# A nanobody against the sulfur carrier protein ThiS

Target, ThiS from Bacillota: MQVIVNGRLIDVPTGITVDGLLMQLNLAEERVAVEHNQQVLDRGAFAQTVLVEGDVLEVVRFVGGG

Starting nanobody, numbered sequentially rather than by an antibody scheme: EVQLVESGGGLVQPGGSLRLSCAASDYTASFYAMGWYRQAPGKGREFVAAILDNGVTLYADSVKGRFTISRDNSKNTVYLQMNSLRAEDTAVYYCAARLYDETYRLYWGQGTQVTVSS

All structures and binding outcomes here are computed predictions, and none has been tested experimentally.

## CDR contacts near target G15 and E29

The first mutant is N54->F/T103->W, made on the starting design as template. Binder N54 in CDR2 hydrogen-bonds to the backbone of target G15, while T103 in CDR3 has no stable contact. Binding is expected to fall far below the template's. No reliable pose emerges. Phenylalanine cannot make that hydrogen bond and tryptophan adds much bulk, so either could be responsible.

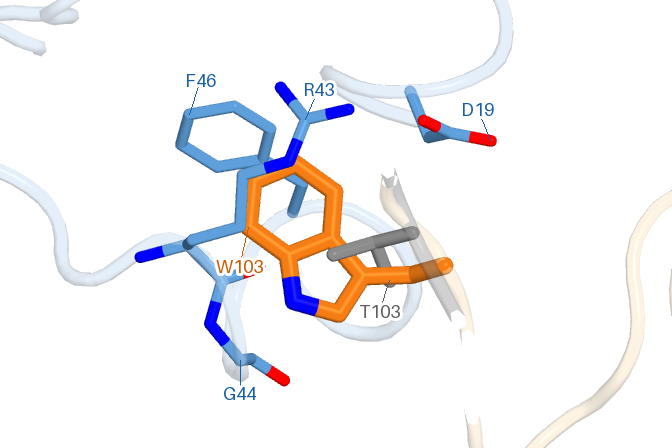
T103->W is overlaid on the template's pose near target D19, R43, G44 and F46, with the old side chain gray, the new one orange and target residues blue. Dashes in these pictures mark polar contacts in a single prediction; a bond that most other predictions lack is treated as absent in the text.

In A33->I/V56->I, binder A33 in CDR1 starts against target M23, and V56 in CDR2 against target P13 and G15. The pair appears detrimental to predicted binding. The mutant cannot be placed with confidence. Both side chains grow, perhaps beyond the room available.

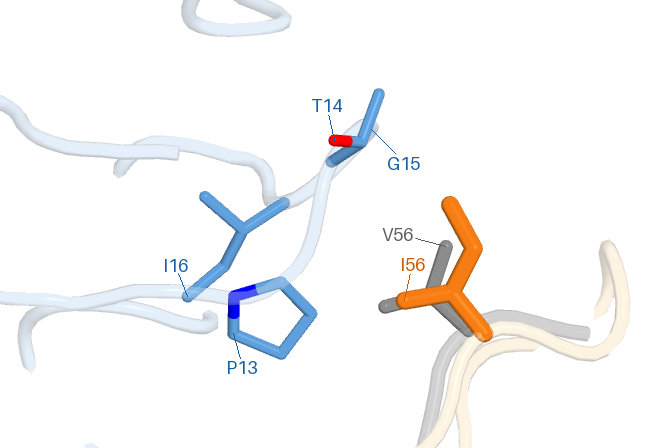
V56->I is shown with target P13, T14, G15 and I16.

Y100->S/T103->Y/L106->R alters the binder's CDR3, where only L106, of these three, has steady contacts, against target A28 and E29. Modeling suggests that the binder loses affinity. Binder R106 hydrogen-bonds to the target A28 backbone and lies against E29, Y103 grazes target R43, and S100 stays disengaged. Binder L58 gains target M23, but binder R98 and W108 lose their hydrogen bonds to target A28 and E29. The new contacts may simply displace existing ones.

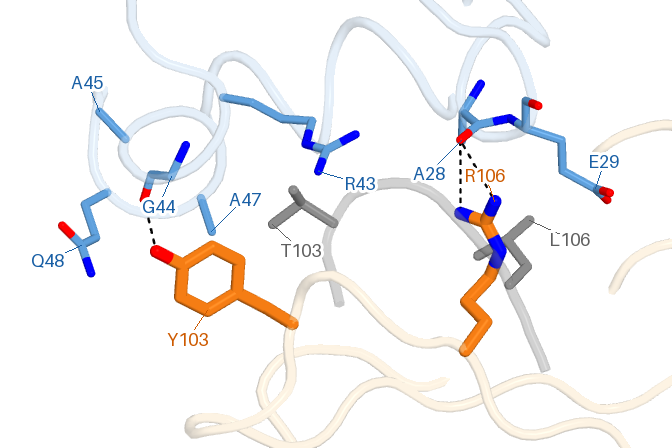
L106->R and T103->Y are shown among target residues including A28, E29, R43 and G44.

## The target helices around D19 and R43

Y100->R/Y104->I replaces binder Y100, which has no lasting contact, and Y104, which rests on target R43. With this mutant, binding is expected to decrease sharply. There is no trustworthy pose to inspect. An added positive charge in a loop facing target R43 is one possible cause.

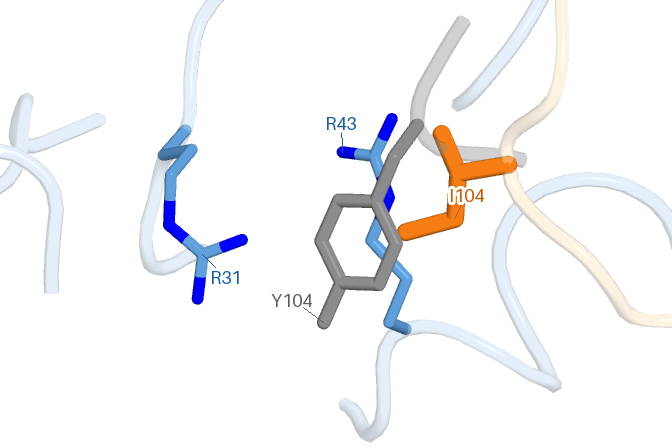
Y104->I is overlaid on the template's pose beside target R31 and R43.

In the template for Y32->P/R98->T, binder Y32 in CDR1 hydrogen-bonds to target T17 and touches T17, D19 and A47. Binder R98 in CDR3 forms a salt bridge with target D19 and a hydrogen bond to the A28 backbone, though it sits near the like-charged R43. The mutations appear highly detrimental to predicted binding. The complex is left uncertain, plausibly because neither replacement can reproduce these interactions around target D19.

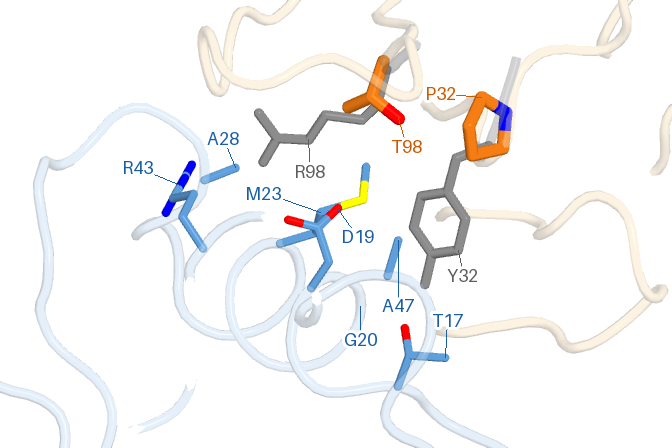
Y32->P and R98->T are overlaid on the template's pose among target residues including T17, D19, A28 and A47.

L52->I/R98->S changes the same binder arginine along with L52 in CDR2, which only brushes target T17. Modeling suggests a large loss of affinity, again without a dependable pose. Both mutants lacking R98 fare badly, which points to its salt bridge, although neither tests it alone.

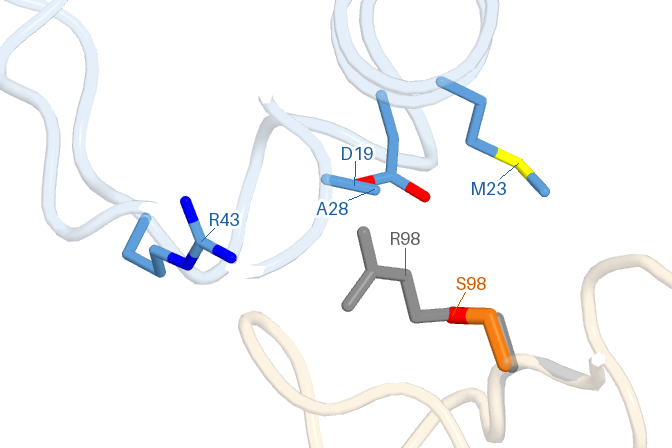
R98->S is overlaid on the template's pose near target D19, M23, A28 and R43.

Y100->W/Y104->G revisits the binder's disengaged Y100 and its Y104 against target R43. Binding is expected to stay about level with the template's, so the template is kept. Binder W100 reaches target A47 and Q48, while G104 has no steady contact. Binder R98 adds packing on target D19, and L106 leaves target E29. Gains and losses may cancel.

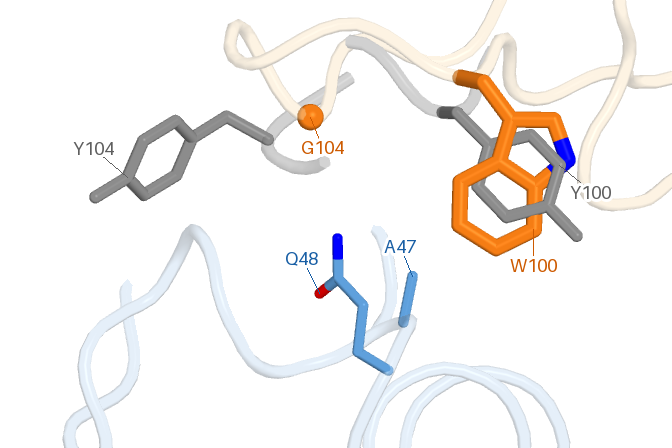
Y104->G and Y100->W are shown with target A47 and Q48, the old binder superimposed on the new pose.

Y104->E changes only the binder tyrosine lying on target R43. It appears inconsequential for predicted binding and is not carried forward. The glutamate keeps the packing and adds a salt bridge to target R43. An exposed ion pair often repays little more than the cost of shedding water, which may be the case here.

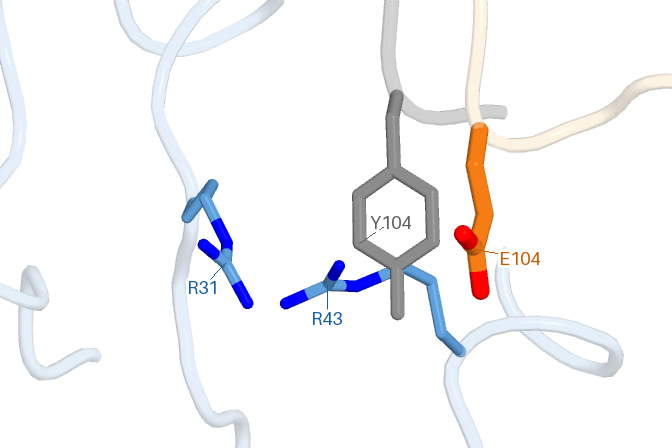
Y104->E is shown with target R31 and R43.

Y32->F/L52->F removes the hydroxyl of binder Y32, which hydrogen-bonds to target T17, and enlarges L52, which skims the same residue. Modeling suggests that the binder loses affinity. Binder F32 keeps target D19 and A47 but loses T17, and F52 meets target G20. Binder A33 and L106 lose their packing on target M23 and E29, respectively. The missing hydroxyl or crowding by the new ring could explain the decline.

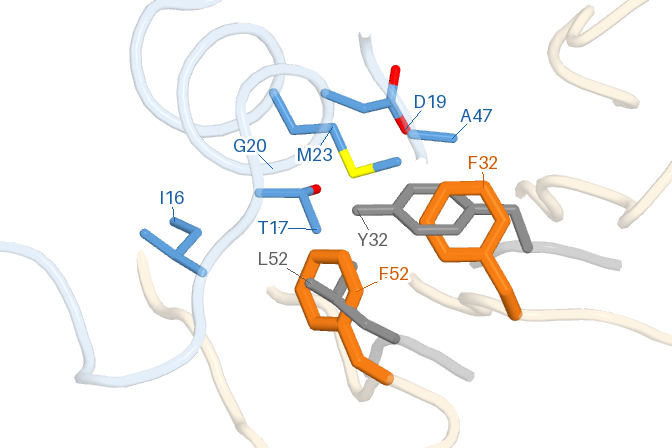
Y32->F and L52->F are shown among target residues including T17, D19, G20 and A47.

## CDR3 and CDR2 along the target's helices

In T103->P/L106->I, binder T103 begins without a steady partner and L106 lies on target A28 and E29. Binding is expected to increase, and this mutant becomes the template. Binder P103 settles on target G44, I106 keeps the leucine's contacts, and Y32 and L58 gain target M23. The hydrogen bonds from binder R98 to target A28 and from W108 to target E29 disappear, so they seem dispensable. Proline may stiffen the loop in a useful shape, but its effect cannot be separated from the isoleucine's.

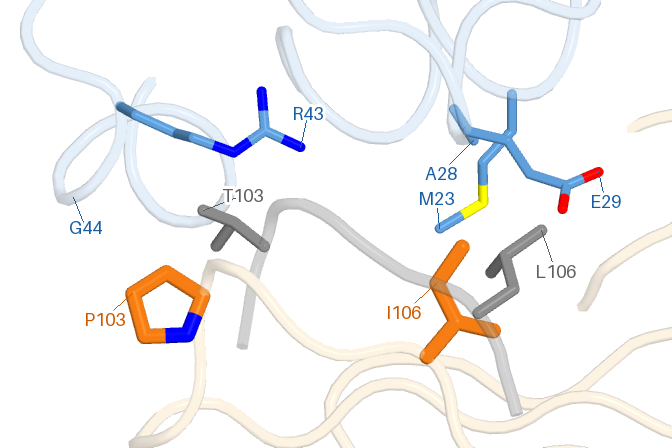
L106->I and T103->P are shown with target M23, A28, E29, R43 and G44.

A50->Q/Y104->R alters binder A50 in CDR2, marginally in contact with target M23, and Y104, on target R43. The pair appears very harmful to predicted binding. No convincing pose is found. Binder R104 may repel target R43, or glutamine may not fit where alanine did.

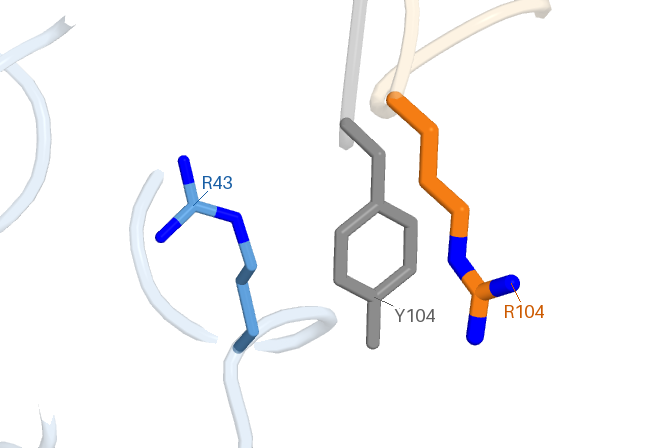
Y104->R is overlaid on the template's pose beside target R43.

L58->I reshapes a binder CDR2 side chain touching target P13, I16, G20 and M23. Modeling suggests a gain in affinity, and the mutation joins the template. Binder I58 keeps target I16 and G20 and trades P13 and M23 for Q24, while binder A33 also leaves target M23. Leucine and isoleucine are isomers, so the benefit probably comes from a better fit against the helix.

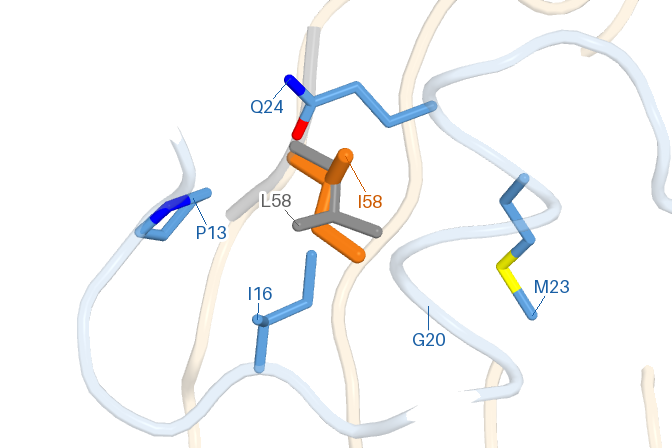
L58->I is shown with target P13, I16, G20, M23 and Q24.

For Y100->W/D101->G, the template's Y100 now touches target A47, while its D101 has no stable partner. Binding is expected to rise, and both mutations are kept. Binder W100 spans target A47 and Q48, and G101 has no steady contact. Binder L52 gains target M23, and P103 gains target R43. The larger ring probably covers more surface, though glycine may also help the loop settle.

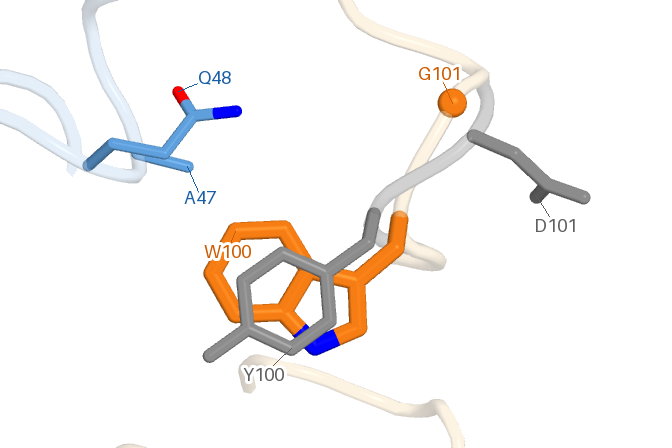
Y100->W and D101->G are shown with target A47 and Q48.

## The rim and the patches at target I16 and E29

A29->S/F31->I/T57->I changes binder A29 and F31 in CDR1, neither steadily engaged, and T57 in CDR2, which grazes target P13. The set appears beneficial to predicted binding and enters the template. The new residues touch no more than the old ones, although binder V56 gains target I16. The contacts do not really explain this result.

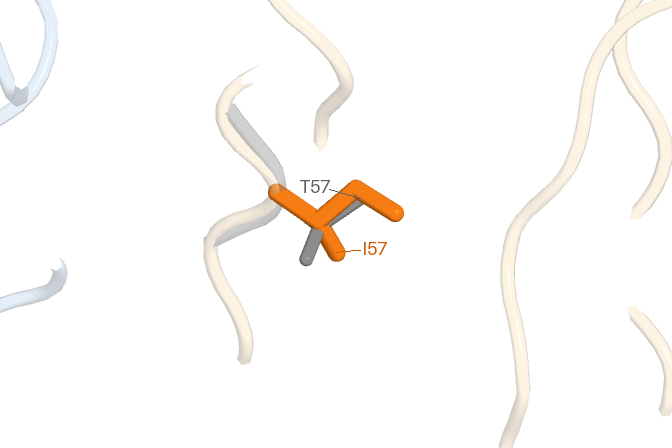
T57->I is shown with no target residue near enough to draw.

In I57->A/I106->K, binder I57 starts in faint contact with target P13, and I106 against target A28 and E29. Modeling suggests a steep loss of affinity, so the template stands. Binder A57 still grazes target P13, while K106 trades the packing for a salt bridge to target E29. Binder framework R45 loses its own salt bridge to that glutamate, Y32 shifts its hydrogen bond from target D19 to T17, and L52 leaves target M23. As with arginine earlier, a positive charge at binder 106 may compete with existing partners of target E29, though neither was tested alone.

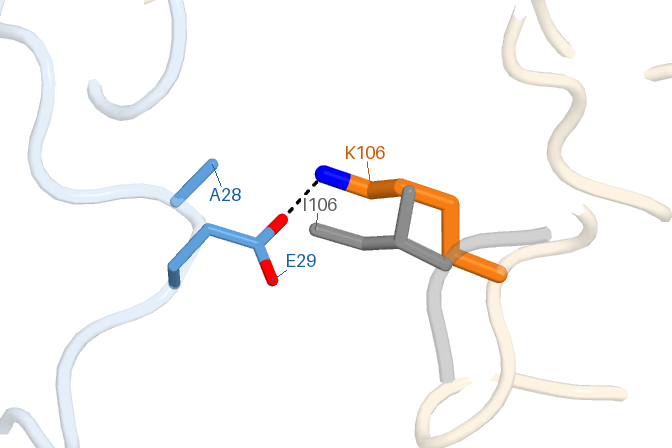
I106->K is shown with target A28 and E29.

I58->T puts a smaller, polar residue where the binder's isoleucine meets target I16, G20 and Q24. Binding is expected to drop greatly, and the mutation is discarded. Binder T58 holds no steady contact, the pose shifts, and Y32 loses its hydrogen bond to target D19. Threonine is branched like isoleucine, so branching alone seems insufficient without nonpolar bulk.

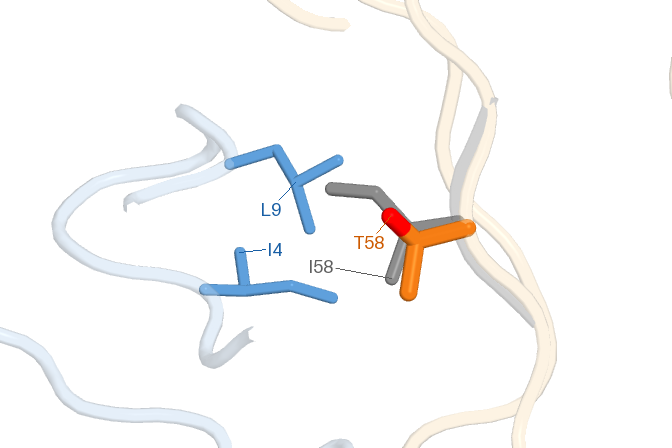
I58->T is shown with target I4 and L9, the old binder superimposed on the new pose.

## The whole interface

The best design carries A29->S/F31->I/T57->I/L58->I/Y100->W/D101->G/T103->P/L106->I. It is predicted to bind far better than the starting nanobody, with a confidently modeled interface.

Its sequence is: EVQLVESGGGLVQPGGSLRLSCAASDYTSSIYAMGWYRQAPGKGREFVAAILDNGVIIYADSVKGRFTISRDNSKNTVYLQMNSLRAEDTAVYYCAARLWGEPYRIYWGQGTQVTVSS

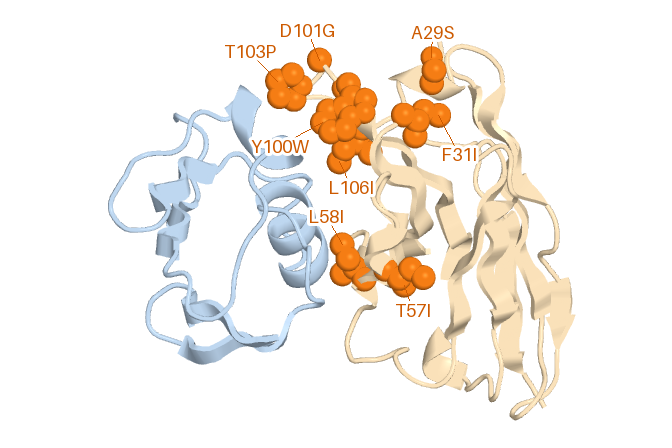
The final complex has the target in pale blue, the binder in pale orange and the side chains that differ from the start as orange spheres.

The predictions favor nonpolar coverage of the target surface from P13 to Q24, supplied by binder F47, L52, V56 and I58. Binder 58 has the clearest evidence, with isoleucine ahead of leucine and threonine far behind.

They also favor keeping the polar contacts: binder R98 and Y32 with target D19, R45 with target E29, N54 with the target G15 backbone, and the F47 backbone with target N26. In CDR3, the preferred combination places binder W100 on target A47 and Q48, a compact P103 on target R43 and G44, and an aliphatic I106 on target A28 and E29, with framework W108 also on E29. Binder 104 accepts tyrosine or glutamate against target R43.

The predictions argue against a small polar residue at binder 58. Less certainly, because these changes came in combinations, they disfavor removing R98 or the Y32 hydroxyl, positive charges at binder 100, 104 or 106, large aromatics at 52, 54 or 103, and extra bulk at 33, 50 or 56. On this target, they reward close packing more than added salt bridges.